Changes to an antibody Fv modelled against a DUF721 domain-containing protein

Target, a DUF721 domain-containing protein from a candidate division Zixibacteria bacterium: MYNSEPKNIGAIISDLIKNLGYEKKLSELDAVKNWEEVAGDKISKISRAIKISDGRLTVRVPDPAWKQQLIFLKKELIAALNARLGKAVVNDIYFV

Starting Fv, with heavy (HC) and light (LC) chains each numbered sequentially: VH: EVQLLESGGGLVQPGGSLRLSCAASGFTISDYLMTWVRQAPGKGLEWVSSILVFLNITYYADSVKGRFTISRDNSKNTLYLQMNSLRAEDTAVYYCAKGLPLDQPIYSPALWGRGTLVTVSS VL: DIQMTQSPSSLSASVGDRVTITCRASQSISSRLNWYQQKPGKAPKLLIYAASSLQSGVPSRFSGSGSGTDFTLTISSLQPEDFATYYCQQSQSSLLTFGQGTKLEIK

The two are predicted to dock like this:
């Protein structure tokens, strides 16, 4: 069986890897989209989710006082984001 | 004008239930830590429960875990404390409190209501 | 849990005296320490937050100091209306804890 169609087996494996990559990317884009709903009205006015890569969400916070407060709440924010997403997508938040 | 008005206190038997309300005006509770603190007659302040409303994260003192539930209704701008399986030791004045603004230390009850008395006695 | 220990538990002083109340945390809380005043039959009132920041409307004779584990509330010249119980509270943990209180009586 393997020897009769080795190209077809390689293509099937490559397509599975692609589809897993798209699912991860869509979940990561959902994390960026959901920042405003998780953070609430006040926090979303002073911050903006920029991107997510390998489970690390990057959030811009221009005001240093707000940045320190959000760093203090990092674990709570991660928990709230993942609860909204229904799975553990976010591992860390990097505040810039 | 910022106000907190607690209600729902009263006399209840051990094992009974009671729901406290805290109506907030002059601010939006969804932007704050909201807290219940109690004080038994002649005793000090004891933290009971808090909610980070904007994150929907709840915290409970060990003495009330599994018996008390903090919640809110954002459309009514009202905080609640559902108290079940009440014991004599739960007898206290219950205060509702609004935290400091979110750019200040969060776990900081700042504005307090006048309190509502809960008496648990047979 | 972070335990908060106040001293003294009670204190008598005269109008005009400088009064000092201390609060010790069982572990470092940085400067995340609040002070409250409570008069009989009334709700607590926030005096000081972040160890040393005076809440709006609080008289300047009240001041706070300290960081880490040791904190002090000072009333520089005691007034008759300062007759109350004072509580410290740590704001480091989501599991809030209060000191046991210090009753200040005017002699």

All structures and binding effects described here are computed, and none has been measured.

1. The first step combines HC L102N and Q104E. HC Leu102 lies against target Ile43 and Trp66, and both original residues form backbone hydrogen bonds to target Gln69. With these changes, the Fv is predicted to bind more loosely, so the starting design remains the parent sequence. The variant cannot be placed reliably. Losing a nonpolar contact may be responsible, although the two changes are not separated.

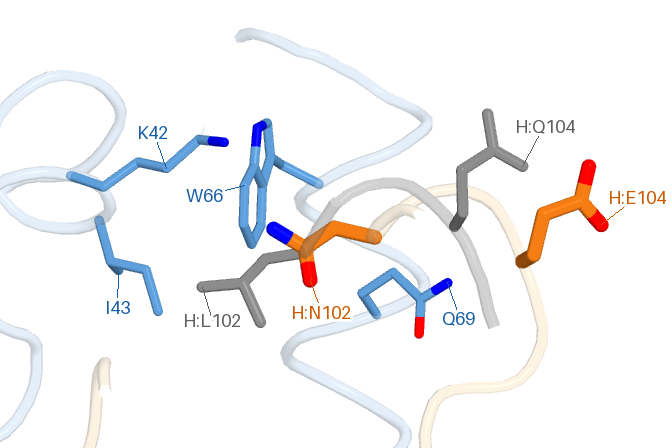
HC L102N and Q104E near target Lys42, Ile43, Trp66 and Gln69, with old side chains gray, new ones orange and target residues blue. In every panel, a dashed line is a polar contact in that particular model; the text goes by what most predictions agree on, which may be fewer bonds.

2. LC R32Y replaces an arginine in CDR-L1 that rests on target Phe72. Should it be adopted, the target is expected to be held more weakly, and the parent sequence stands. The modelled arrangement is uncertain, leaving unexplained why an aromatic ring fails to help beside a phenylalanine.

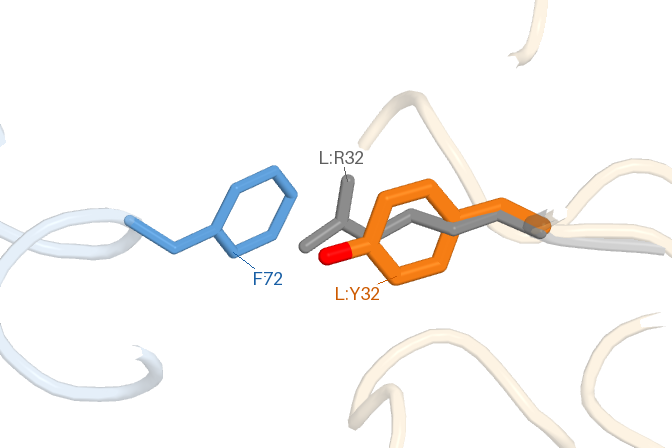
LC R32Y beside target Phe72, with the variant superimposed on the parent pose.

3. HC D31F and F54M alter residues that touch target Lys42 and Ile43, respectively. Carrying both, the modelled complex appears less stable than that of the parent sequence, and the pair is dropped. No dependable structure emerges. Removing a negative charge near the lysine or a flat ring near the isoleucine could each contribute.

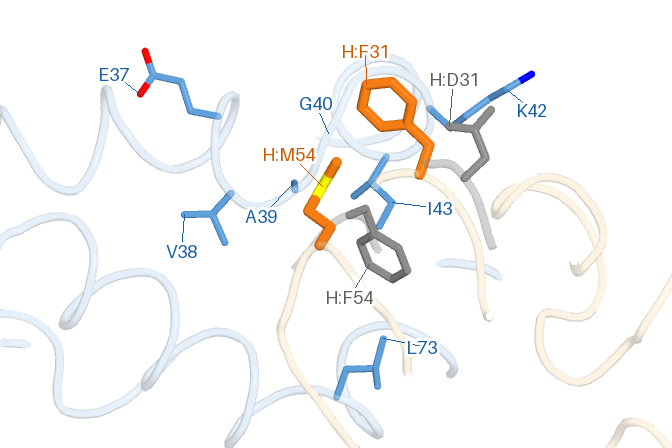
HC F54M and D31F with nearby target residues, including Val38, Lys42, Ile43 and Leu73.

4. LC S91G removes a CDR-L3 side chain that only grazes target Phe72. After this change, the Fv likely binds more loosely, according to the prediction, and serine stays. The new contacts are unresolved, but glycine may make the loop too flexible.

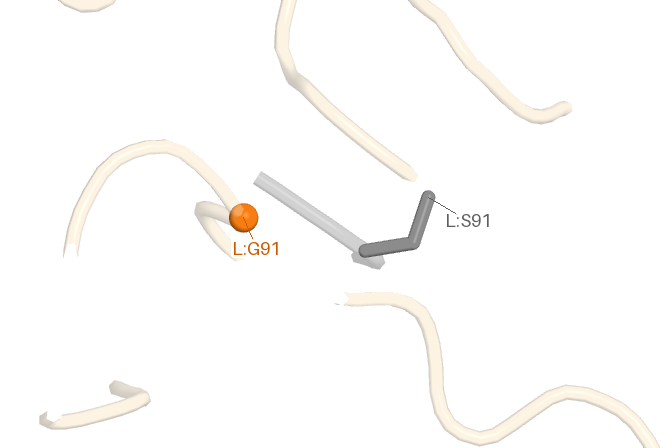
LC S91G, with no target residue near enough to draw.

5. This step pairs HC I57M with Q104P. HC Ile57 sits against target Glu76, and the HC Gln104 backbone hydrogen-bonds to target Gln69. Predicted binding goes down, and neither change is kept. The variant has no well-defined binding geometry. Proline could distort CDR-H3, or methionine could fit less snugly than isoleucine.

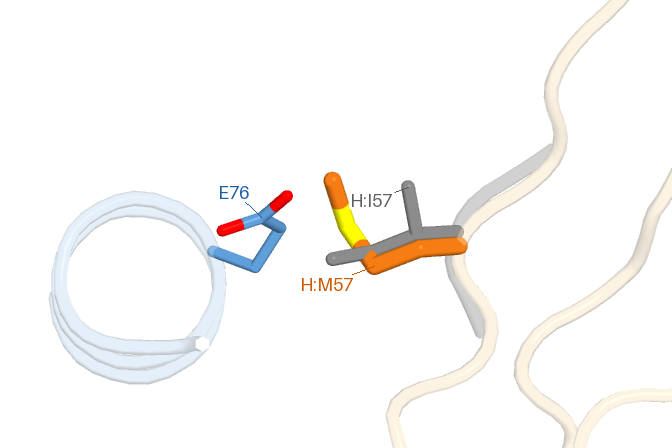
HC I57M beside target Glu76.

6. Consider HC F54W, at a CDR-H2 position that contacts target Ile43. It tends to improve computed binding, and the variant becomes the parent sequence. The tryptophan lightly brushes target Val38, Ala39, Gly40, Ile43 and Leu73. Elsewhere, HC Leu52 now meets target Glu76, HC Tyr59 hydrogen-bonds to that glutamate, and HC Leu102 reaches target Lys42. The larger ring may therefore help by seating neighbouring residues better.

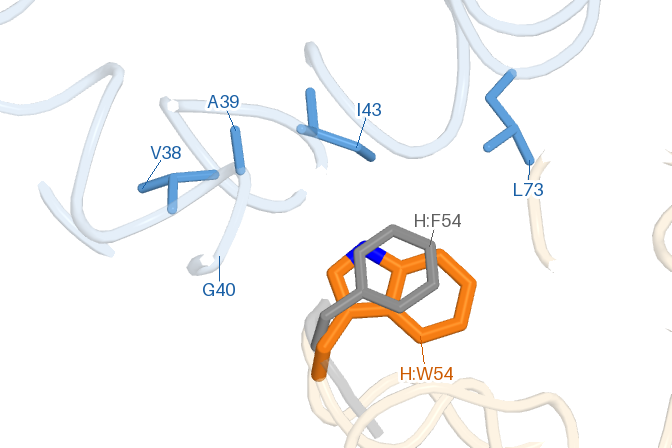
HC F54W among target Val38, Ala39, Gly40, Ile43 and Leu73.

7. LC S91Q lengthens the side chain at the fringe of target Phe72. With this change, the Fv is predicted to bind far more loosely, and the parent sequence is retained. There is no trustworthy pose to inspect, but a long polar group may lack hydrogen-bond partners here.

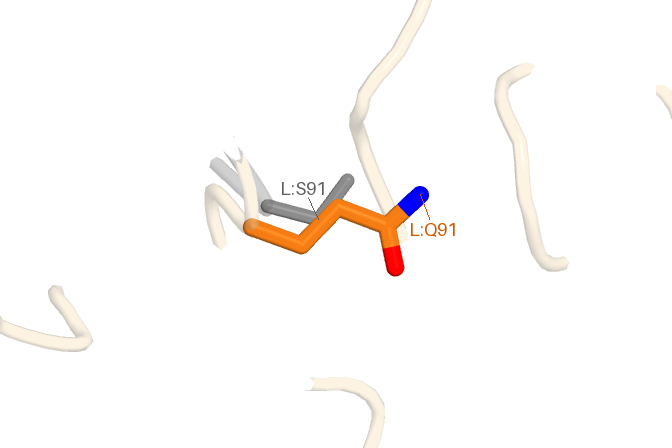
LC S91Q, with no target residue within drawing range.

8. HC D31N and LC R32Y replace residues lying against target Lys42 and Phe72, respectively. Were they adopted, the target would be held much more weakly in the model, so both are set aside. Each removes a charge from the interface, but the complex is too uncertain to assign a cause.

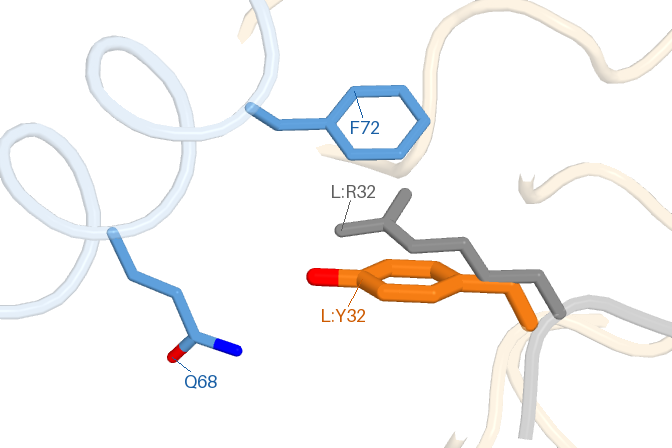
LC R32Y near target Gln68 and Phe72.

9. HC D31Q and Q104S affect the contact with target Lys42 and a backbone hydrogen bond to target Gln69, respectively. Carrying them, the computed complex appears more stable, and both enter the parent sequence. HC Gln31 has no persistent target contact, while HC Ser104 keeps the hydrogen bond, which does not involve its side chain. These contacts do not explain the gain.

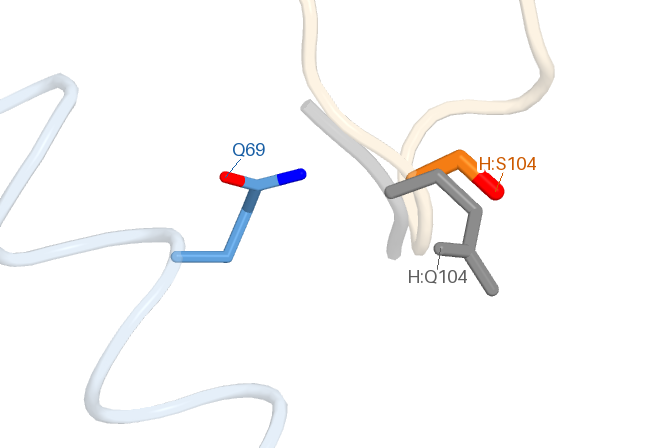
HC Q104S beside target Gln69.

10. This step combines HC L55D and P105Q. HC Leu55 nestles among target Val38, Glu76, Leu77 and Ala80, whereas HC Pro105 only skims target Gln69. After the changes, the Fv is expected to bind far more loosely, and they are discarded. The variant has no reliable placement. Aspartate probably suits neither the nonpolar patch nor the nearby glutamate, though losing proline may also matter.

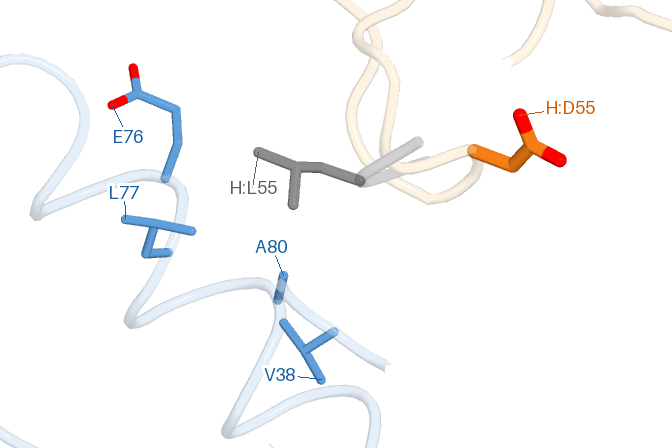
HC L55D, overlaid on the parent pose, with target Val38, Glu76, Leu77 and Ala80.

11. HC W54F, HC S104E and LC R32Y are made together. In the parent sequence, HC Trp54 now hydrogen-bonds to the target Ala39 backbone, the HC Ser104 backbone bonds to target Gln69, and LC Arg32 touches target Phe72. Modelled binding falls sharply, and none is kept. The new contacts cannot be established. Phenylalanine lacks the indole NH donor, which is one possible cause among several.

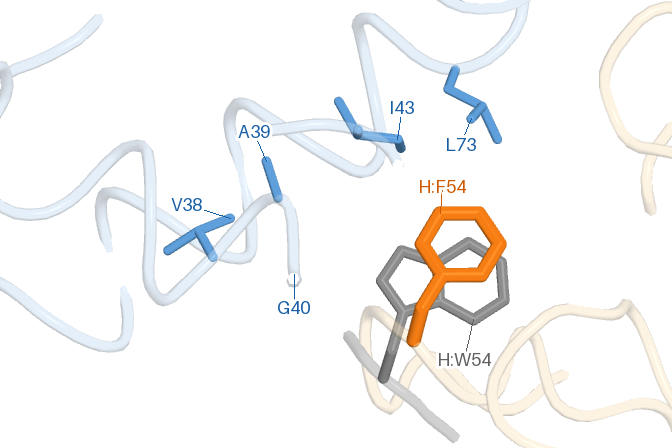
HC W54F with target Val38, Ala39, Gly40, Ile43 and Leu73.

12. Consider HC Q31D and D103P, where the glutamine has no steady partner and the aspartate lies against target Trp66. The pair tends to improve predicted binding and is carried forward. HC Asp31 regains target Lys42, and HC Pro103 covers target Ala65 and Trp66. HC Leu102 and Ser104 lose their backbone hydrogen bonds to target Gln69, although the leucine now packs against it, and HC Ile106 shifts from target Gln69 to Phe72. Proline plausibly suits this nonpolar surface and stiffens the loop, but the restored aspartate may share the credit.

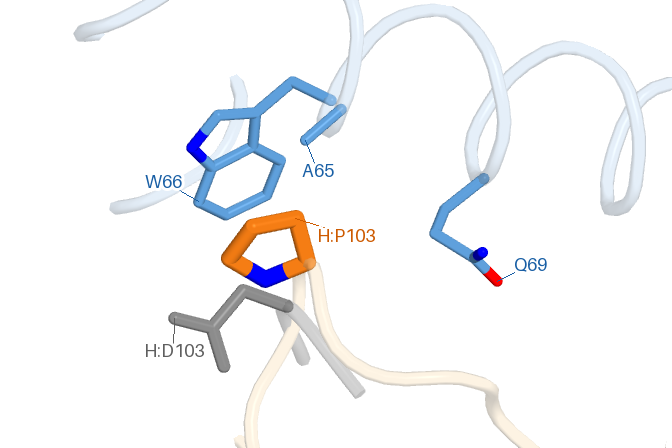
HC D103P near target Ala65, Trp66 and Gln69.

13. LC S91A removes the hydroxyl from a residue in marginal contact with target Phe72. This variant is predicted to bind about as well as the parent sequence, which stays in place. Alanine makes the same slight contact, suggesting that the hydroxyl is dispensable.

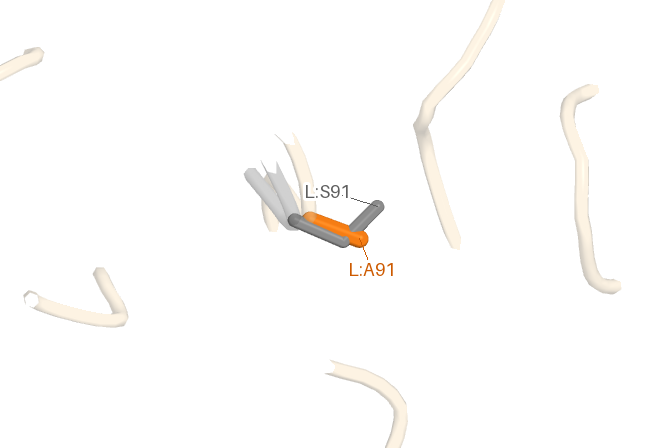
LC S91A, with no target residue close enough to show.

14. HC W54F and P103L replace the tryptophan engaging target Ala39 and Ile43 and the proline on target Ala65 and Trp66. Should they be adopted, the target is expected to be held far more weakly, so the parent sequence stands. Both new residues preserve the packing, but the hydrogen bond to target Ala39 disappears. HC Leu52 leaves target Glu76, HC Leu102 leaves target Ile43, and CDR-H3 returns to its earlier contacts with target Gln69. The recovered backbone hydrogen bonds apparently do not compensate for losing the indole and the proline together.

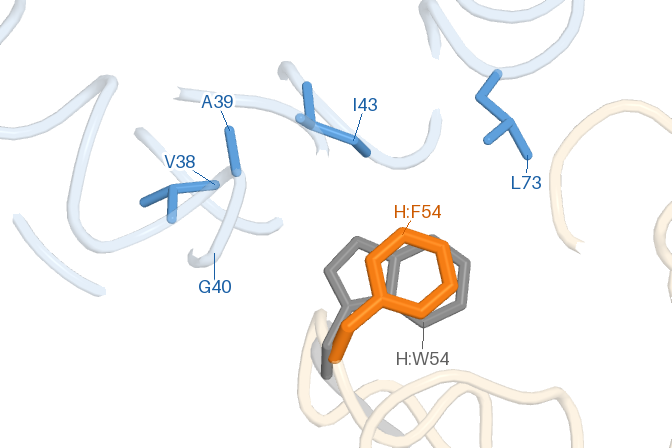
HC W54F near target Val38, Ala39, Gly40, Ile43 and Leu73.

15. HC Y107R and LC R32Y change two residues resting on target Phe72, of which HC Tyr107 also hydrogen-bonds to target Glu76. Carrying both, the modelled complex appears about as stable as before, and the parent sequence is kept. HC Arg107 forms a salt bridge with target Glu76, while LC Tyr32 contacts target Phe72 and hydrogen-bonds to target Gln68. HC Trp54, HC Tyr59 and LC Gln92 gain packing against target Leu73, Glu76 and Phe72, respectively, and HC Ile106 leaves target Phe72. The two changes may offset each other.

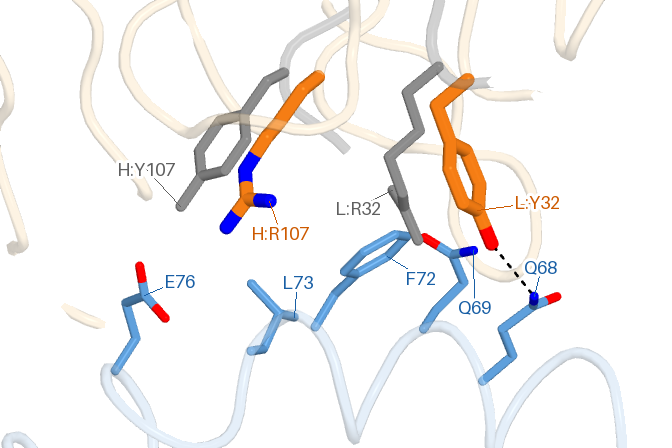
HC Y107R and LC R32Y with target Gln68, Gln69, Phe72, Leu73 and Glu76.

16. This step combines HC L52I, HC S104Q and LC S91L. HC Leu52 contacts target Glu76, while HC Ser104 and LC Ser91 only graze target Gln69 and Phe72, respectively. After these changes, the Fv is predicted to bind more tightly, and all three are kept. Their own contacts are essentially unchanged, but HC Tyr107 gains target Leu73 and HC Ile106 loses target Phe72. Subtle repacking of the loops is possible, although no single change can be credited.

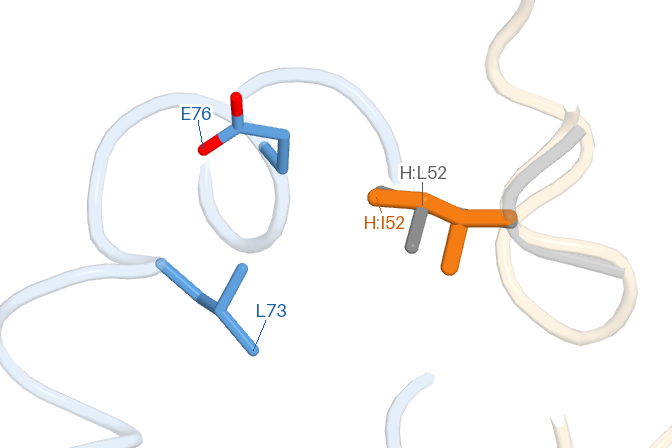
HC L52I near target Leu73 and Glu76.

The best design comes from step 16 and is predicted to bind far better than the starting Fv. It differs from the start by HC L52I, F54W and D103P and by LC S91L, and its interface is modelled with confidence.

Final sequence: VH: EVQLLESGGGLVQPGGSLRLSCAASGFTISDYLMTWVRQAPGKGLEWVSSIIVWLNITYYADSVKGRFTISRDNSKNTLYLQMNSLRAEDTAVYYCAKGLPLPQPIYSPALWGRGTLVTVSS VL: DIQMTQSPSSLSASVGDRVTITCRASQSISSRLNWYQQKPGKAPKLLIYAASSLQSGVPSRFSGSGSGTDFTLTISSLQPEDFATYYCQQLQSSLLTFGQGTKLEIK

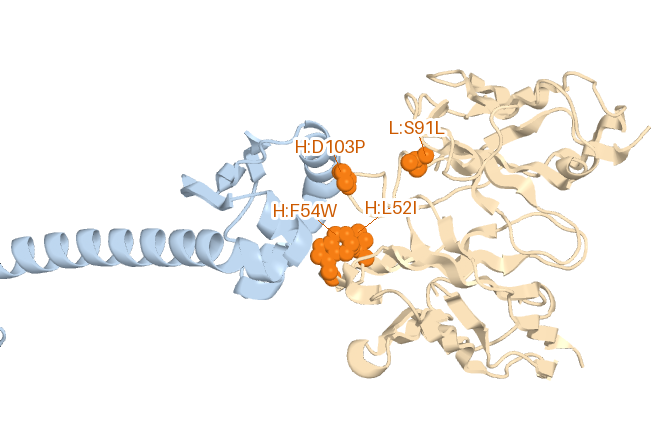
The final complex, with the target pale blue, the Fv pale orange and side chains that differ from the start as orange spheres.

The predictions favor a largely nonpolar interface with the target helices, carried by CDR-H2 and CDR-H3. In CDR-H2, the clearest preference is for tryptophan at HC 54, which touches target Ile43 and hydrogen-bonds to the target Ala39 backbone. HC Leu55 supplies an aliphatic side chain for target Val38, Leu77 and Ala80, while HC Ile52, Ile57 and the Tyr59 hydroxyl surround target Glu76. In CDR-H3, HC Leu102 and Pro103 cover target Trp66, HC Ile106 meets target Leu73, and HC Tyr107 offers a ring to target Phe72 and a hydrogen bond to target Glu76.

At the edges, HC Asp31 meets target Lys42 but seems replaceable, and LC 91 accommodates serine, alanine or leucine. LC Arg32 is best retained against target Phe72, since tyrosine breaks even only alongside HC Y107R. The predictions disfavor glycine or glutamine at LC 91 and phenylalanine at HC 54. On the weaker evidence of combined changes, they also disfavor an acidic residue at HC 55 and a polar one at HC 102.